# Editing a nanobody against a bacterial Metanogen output domain-containing protein

Target, the Metanogen output domain-containing protein: MIKLPPDIEIPDRPLDARYKGVLRGLLTRIKGLYDAIYKRYGDDGLDLIREVSSSYGRDIARRVRGDGDPLPIKDVGLYLVKVFNNMRSEGEVTEFTDKRVAIKVPLCPYPFDKVEICQAHTSMERALVQGLNPDLDYEIELSVPAGDPFCLHVLKKRM

Starting nanobody (numbered sequentially, not by an antibody scheme): EVQLVESGGGLVQAGGSLRLFCAASGFDFDDYYMAWLRQAPGKRREWVAYIDPGGSANYADSVRDRFTISRDNAKNTVSLQMNSLKPEDTAIYFCAAAEDVLETESGPLFDQLHWGQGTQVTVSS

Co-folded model of the target and the binder:
């Protein structure tokens, strides 16, 4: 904590309000950075975003699965819901079977408004899903940046 | 940096008892789930027991009623009391720390898991 001069106070906000404020600020700066990278470097910039995002997703998967057996699709789906909830995503699971998990997200916490950037950034979720189970695919079948009314995140067996 | 150092392993006869200890440092111990994992020769690492920050313990079916996990938040230590040991309990035992645990139909998923170097437990017939 930064010490203030005597007689000066900054009110301490509730933890939930601080969490939301910090998260929004960081995501806003990430959007600005991604927009600038894409504007300056085009597809090479998107490749960098994919590379970093995929590496992070694999690291998460390693810290959850390690060298264990591949997780069943429903367990992978529950873990992805946990990741989305930590980002304060709002939505619902619309399919939850041994063949397919679908997560509908009308209000994405990420402020991205370009399809290419959203797709590059979600390389994290793809790498995470495949790291937890190499037999699964992750796709965004509908997306708000593409003009759809909500994002639809889908896990299914790879064929 | 997260450090987890196990001790107390050794050779013991079937039916015997052993107590493992883990010293933890480099993280906010009071906020973490603590766990014991084990890996038998030729087998994958599996969870044995975990204990939430508030002290609620959970056990794999294979060790329920024989093993007891406990934590000391003042000393940043976790222990595993192992009673009625069987040859099947022979393994390297790892102390582990996780930020969270997600209960699933397949058992607990440990979120952001770290584990130590392990301590050998050998149970002879």
């Amino acid at each position: 904590m930064i010490k203030l001069p005597p007689d000066i106070e900054i009110p301490d906000r509730p933890l939930d309000a601080r969490y939301k404020g910090v998260l929004r600020g960081l995501l806003t700066r990430i959007k600005g950075l991604y927009d600038a990278i894409y504007k300056r470097y085009g597809d090479d910039g998107l490749d960098l975003i994919r590379e970093v995002s995929s590496s992070y997703g694999r690291d998460i998967a390693r810290r959850v699965r390690g060298d264990g057996d591949p997780l069943p699709i429903k367990d992978v789906g529950l873990y992805l819901v946990k990741v989305f909830n930590n980002m304060r995503s709002e939505g619902e699971v619309t399919e939850f079977t041994d063949k397919r998990v679908a997560i509908k997200v009308p209000l994405c916490p990420y402020p991205f408004d370009k399809v290419e950037i959203c797709q590059a950034h979600t390389s994290m979720e793809r790498a995470l899903v495949q790291g937890l189970n190499p037999d699964l695919d992750y796709e965004i079948e509908l997306s708000v940046p593409a003009g759809d009314p909500f994002c639809l995140h889908v896990l299914k067996k790879r064929m | 940096e997260v450090q987890l150092v196990e001790s107390g392993g050794g050779l013991v006869q079937a039916g015997g008892s052993l107590r493992l200890f883990c010293a933890a440092s480099g993280f906010d111990f009071d906020d973490y789930y603590m766990a014991w994992l084990r890996q038998a020769p030729g087998k994958r690492r599996e969870w044995v027991a975990y204990i939430d920050p508030g002290g609620s313990a959970n056990y794999a079916d294979s060790v329920r009623d024989r093993f007891t996990i406990s934590r000391d938040n003042a000393k940043n230590t976790v222990s595993l009391q192992m009673n009625s040991l069987k040859p099947e309990d022979t393994a390297i035992y790892f102390c582990a720390a996780a930020e969270d645990v997600l209960e699933t139909e397949s058992g607990p998923l440990f979120d952001q898991l770290h584990w130590g170097q392990g301590t050998q437990v050998t149970v002879s017939s």

Nothing was measured at the bench; all structures and effects on binding are a model's predictions.

## T104K

T104K, in the nanobody's CDR3 loop, was predicted to destabilize the complex. The threonine had hydrogen-bonded to target D75 and rested against both D75 and L78. The lysine variant could not be placed reliably on the target, so its contacts were unknown. Lysine complements aspartate in charge, but it may have been too long for a spot this close to the helix. The starting design remained the parent.

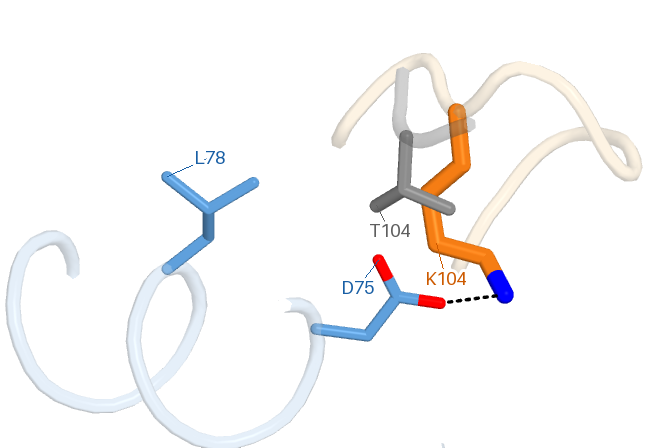
T104K beside target D75 and L78, with the old side chain in gray, the new one in orange and target residues in blue. Only one of the repeated predictions is pictured each time, with dashes for its possible hydrogen bonds; the text follows the consensus of the predictions, so the two can differ.

## S106N and L113Y

Together, the CDR3 edits S106N and L113Y were predicted to stabilize the complex, and both were carried forward. Asparagine kept the hydrogen bond that serine had made to target D75. Tyrosine preserved the main-chain hydrogen bond between position 113 and target R63 while adding packing against R63 and V64.

Elsewhere, binder Q112 gained a hydrogen bond to the backbone of target I60, and binder D111 stopped packing against target K82. The broader surface of the tyrosine ring is a plausible contributor, but neither edit was tested alone here.

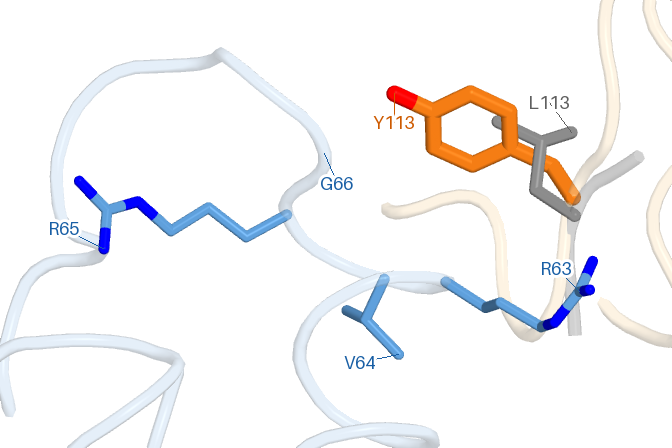
L113Y with target R63, V64, R65 and G66.

## D111N

The model predicted that D111N, also in CDR3, would strongly destabilize the complex. The parent's aspartate formed a salt bridge with target K82 and lay against target Y79, to which it also hydrogen-bonded. With asparagine, no dependable binding mode emerged. Because this edit removes the charge while roughly preserving shape, the attraction to K82 probably mattered in this parent. D111 stayed.

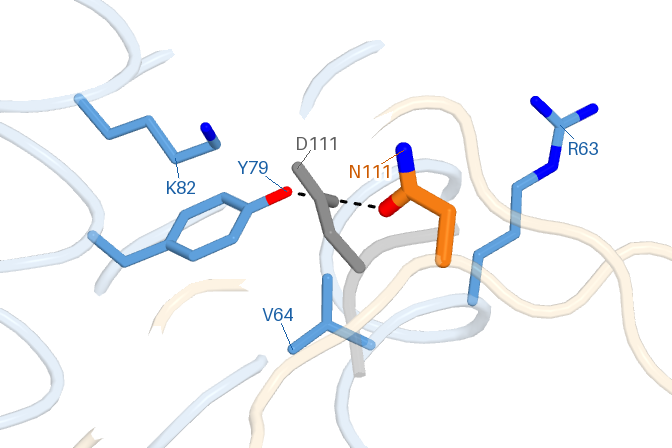
D111N with target R63, V64, Y79 and K82.

## N106W and Q112D

Pairing N106W with Q112D was predicted to destabilize the complex severely, and neither was kept. In the parent, N106 hydrogen-bonded to target D75, while Q112 lay against target I60 and R63 and hydrogen-bonded to their backbones. The variant's placement was too uncertain to read contacts from. Tryptophan may have been too bulky beside D75, or aspartate a poor substitute for the longer, neutral glutamine.

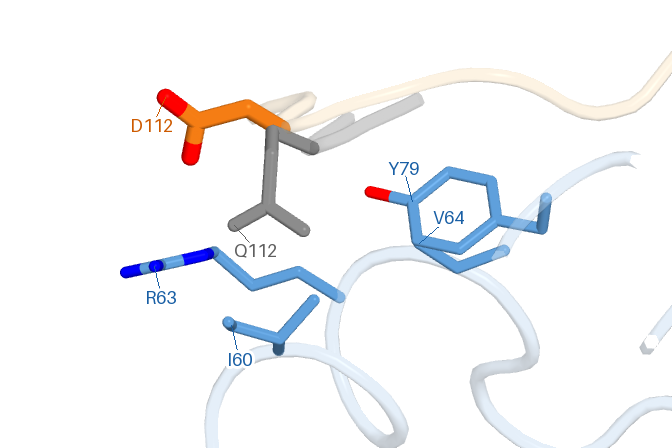
Q112D with target I60, R63, V64 and Y79.

## F110L

F110L was predicted to stabilize the complex and became part of the parent. Both phenylalanine and leucine at this CDR3 position only grazed target R63 and V64, so the direct contacts did not explain the gain.

The changes elsewhere were mixed. Binder framework residue R44 gained packing and a hydrogen bond to the backbone of target G68, but also approached the like-charged target R65. Binder R45 lost its salt bridge to target D67, and binder D111 lost its hydrogen bond and packing with target Y79. The smaller side chain may have let the loop settle differently.

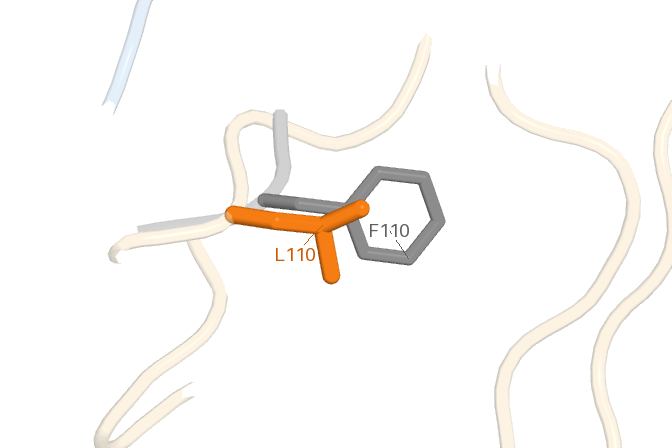
F110L, with no target residue near enough to be drawn.

## D100S and N106D

A large destabilization was predicted for D100S with N106D, so the parent was unchanged. D100 had formed a salt bridge with target K82, and N106 a hydrogen bond with target D75. The model found no convincing arrangement for the variant. Either edit could have hurt, since serine gave up the charge facing K82 and the new aspartate risked repulsion from D75.

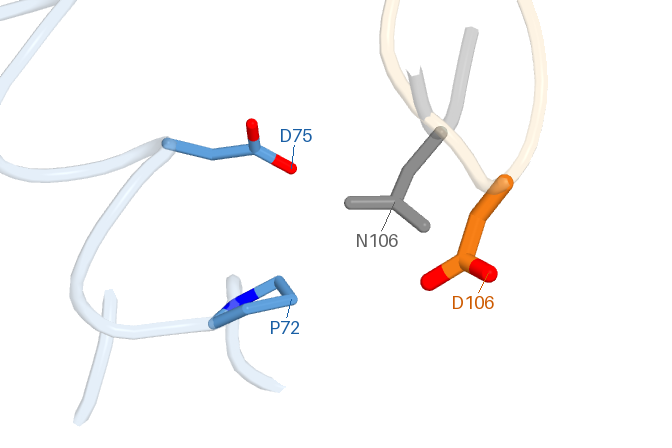
N106D with target P72 and D75.

## Q112Y

With Q112Y, the complex was predicted to be more stable, and the edit was retained. Tyrosine kept the backbone-to-backbone hydrogen bond with target R63 but lost the one from glutamine's side chain. Binder R44 was no longer close to target R65, and binder D111 lost a salt bridge to R63. Relief of the repulsion between R44 and R65 may have helped, though no new contact accounted for the improvement.

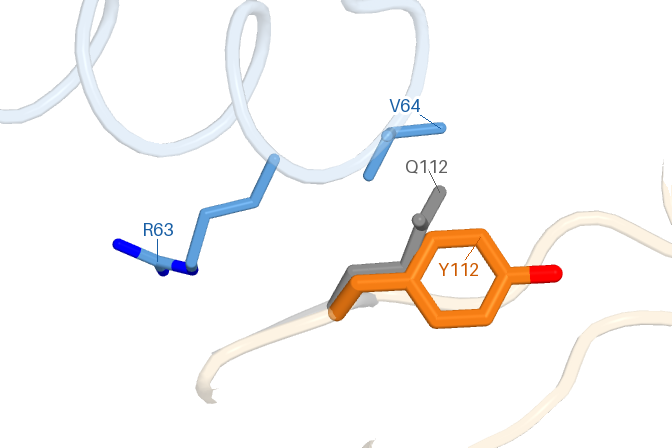
Q112Y with target R63 and V64.

## Y113W

Enlarging the ring through Y113W was predicted to destabilize the complex. Tyrosine had both leaned against target R63 and hydrogen-bonded to it, whereas tryptophan made only glancing contact. This suggested that tyrosine's particular shape and hydrogen bonding counted for more than aromatic area. The parent kept Y113.

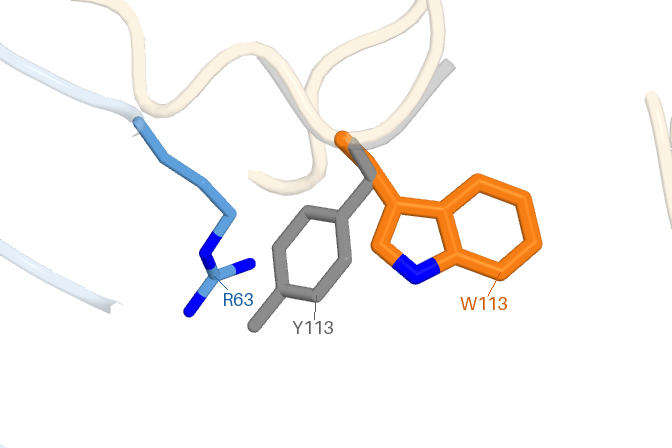
Y113W with target R63.

## N106F

N106F was predicted to destabilize the complex sharply and was dropped. Phenylalanine settled against target P72, but asparagine's hydrogen bond to target D75 was gone. Aromatic rings often pair well with proline, yet that apparently could not offset putting a wholly nonpolar side chain next to a carboxylate.

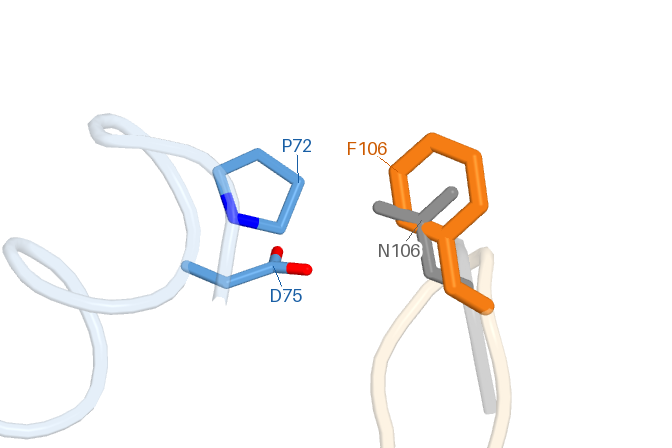
N106F with target P72 and D75.

## T104H and N106Y

The variant carrying T104H and N106Y was predicted to form a far less stable complex, and it went no further. In the parent, both positions met target D75, T104 through packing and N106 through a hydrogen bond. The new side chains could not be located with confidence. Both can hydrogen-bond, so crowding around D75 is a reasonable guess, though the effect could not be assigned to either one.

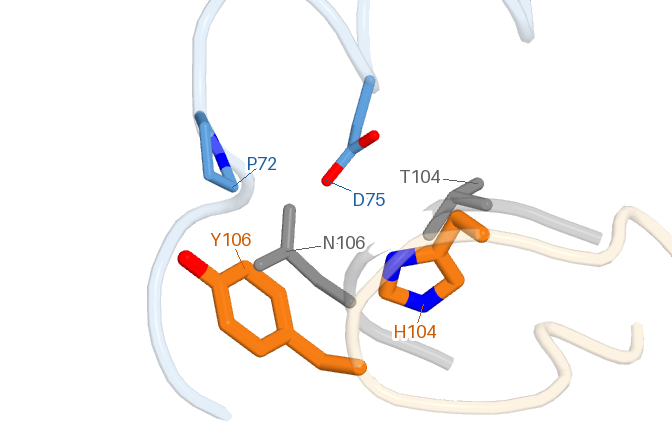
T104H and N106Y with target P72 and D75.

## P108V and L109Y

Combining P108V with L109Y was predicted to stabilize the complex, making this variant the parent. CDR3 position 108 had no consistent target contact before or after. At 109, leucine had sat against target L71 and Y79, while tyrosine kept L71 and traded Y79 for packing and a hydrogen bond with D75.

The binder also gained hydrogen bonds from the V101 backbone to target K82 and from T104 to D75, along with packing between N106 and target P72. Tyrosine seems suited to a patch where a hydrophobic residue adjoins an acidic one, but removing the proline could also have helped the loop fit.

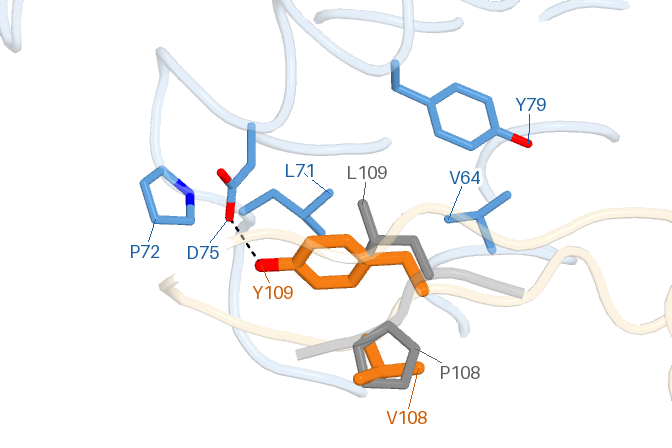
P108V and L109Y with target V64, L71, P72, D75 and Y79.

## N106H

N106H left the predicted stability essentially unchanged. Like asparagine, histidine nestled against target P72 and D75 and hydrogen-bonded to D75, while binder T104 picked up contact with target L78. A compact polar ring could apparently do the amide's job, but with no clear advantage it was not carried forward.

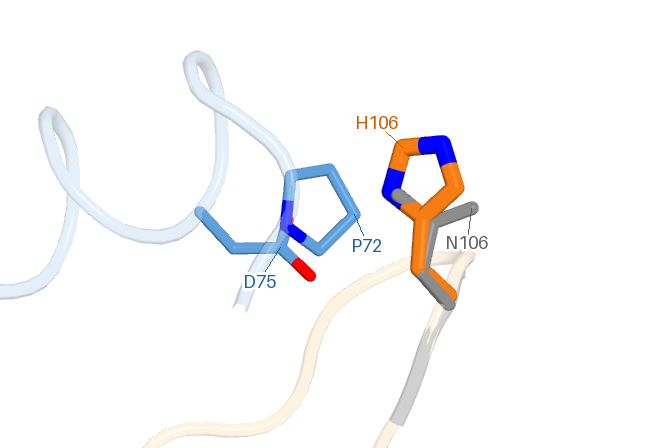
N106H with target P72 and D75.

## N106S

Restoring serine with N106S was predicted to be about neutral as well, and N106 stayed. Serine only brushed target P72 and D75, giving up asparagine's packing and hydrogen bond, while binder T104 again gained contact with target L78. The bond from 106 therefore looked dispensable in this parent, perhaps because binder T104 and Y109 already engaged D75.

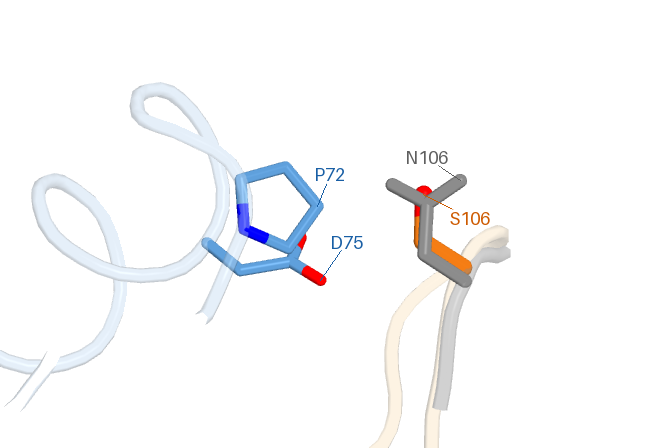
N106S with target P72 and D75.

## L102A

Trimming a CDR3 leucine with L102A was predicted to destabilize the complex greatly. Leucine had spanned L78, Y79 and K82 on the target helix, whereas alanine reached only Y79. Binder D100 and T104 gained packing against K82 and L78 respectively, but binder Y112 and Y113 lost their hold on target R63. L102 thus appeared to be a hydrophobic anchor that also positioned the rest of the loop, and it was kept.

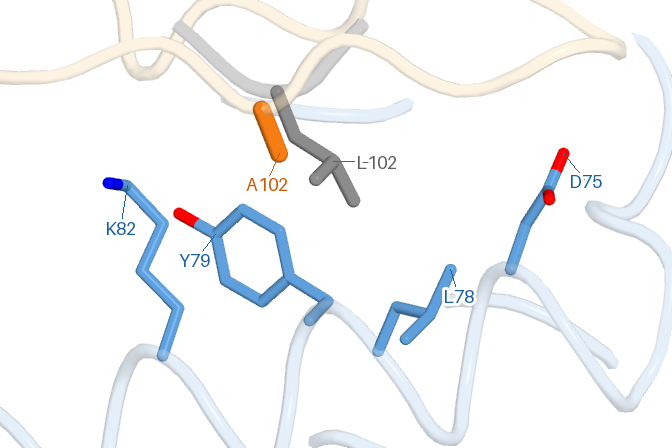
L102A with target D75, L78, Y79 and K82.

## V101I and Y113D

Made together, V101I and Y113D were predicted to destabilize the complex and were discarded. Position 101 hydrogen-bonded to target K82 through its backbone with either side chain. At 113, a salt bridge to target R63 replaced tyrosine's hydrogen bond and packing. The charge pair may have been worth less than the lost ring contact, although a cost from isoleucine could not be excluded.

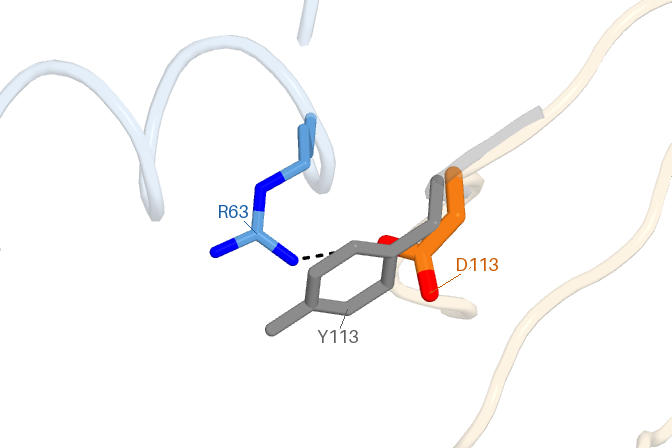
Y113D with target R63.

## T104S and D111Y

For T104S with D111Y, the prediction was a strongly destabilized complex, and the parent stood. Serine kept the hydrogen bond to target D75 but lacked threonine's packing. D111 had only skimmed target R63, V64 and Y79, whereas tyrosine pressed against I60, R63 and V64 and hydrogen-bonded to R63.

Target R63 also gained a salt bridge with binder E99 and a hydrogen bond with the backbone of binder Y112, but lost its hydrogen bond and packing with Y113. The new ring may have drawn R63 away from a better partner, or threonine's methyl group may have been missed.

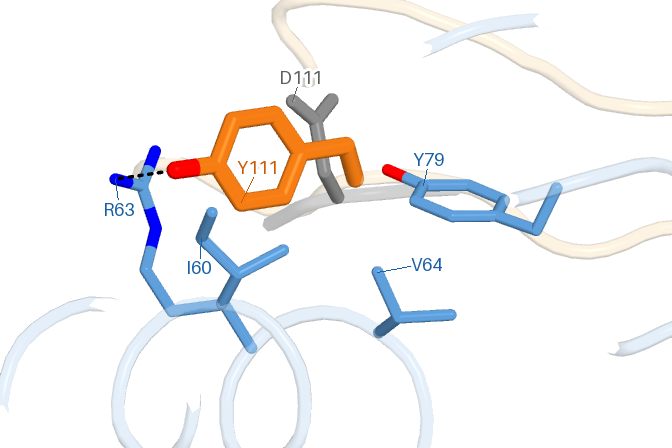
D111Y with target I60, R63, V64 and Y79.

## The resulting design

The best design carried S106N, P108V, L109Y, F110L, Q112Y and L113Y, and its complex was predicted to be far more stable than the starting one, with a confidently modelled interface.

Final sequence: EVQLVESGGGLVQAGGSLRLFCAASGFDFDDYYMAWLRQAPGKRREWVAYIDPGGSANYADSVRDRFTISRDNAKNTVSLQMNSLKPEDTAIYFCAAAEDVLETENGVYLDYYHWGQGTQVTVSS

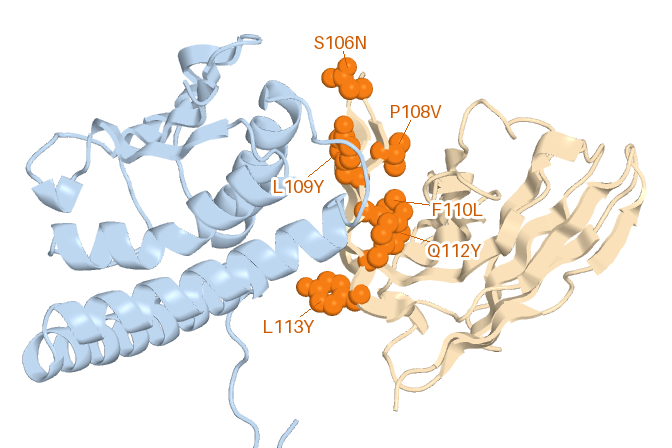
The whole final complex, with the target in pale blue, the binder in pale orange and side chains that differ from the start as orange spheres.

## What this target wants from a binder

The predictions favored an interface carried by CDR3, with a substantial hydrophobic side chain at 102 covering target L78, Y79 and K82. Around target D75, they favored hydrogen-bonding partners: threonine at 104, a modestly sized, uncharged polar residue at 106 (asparagine, histidine and serine fared alike), and tyrosine at 109, tested only alongside V108.

At target R63, the preferred arrangement was a backbone hydrogen bond from Y112 with packing and hydrogen bonding from Y113. Binder D100 and the V101 backbone held target K82, and framework R44 paired with target D69. Leucine was preferred to phenylalanine at 110, and aspartate was worth keeping at 111 despite its light final contact.

The predictions argued against alanine at 102, lysine at 104, phenylalanine at 106, asparagine at 111 and tryptophan at 113. Tryptophan, tyrosine or aspartate at 106, tyrosine at 111 and aspartate at 113 also looked unfavorable, though each was seen only in combination with another edit.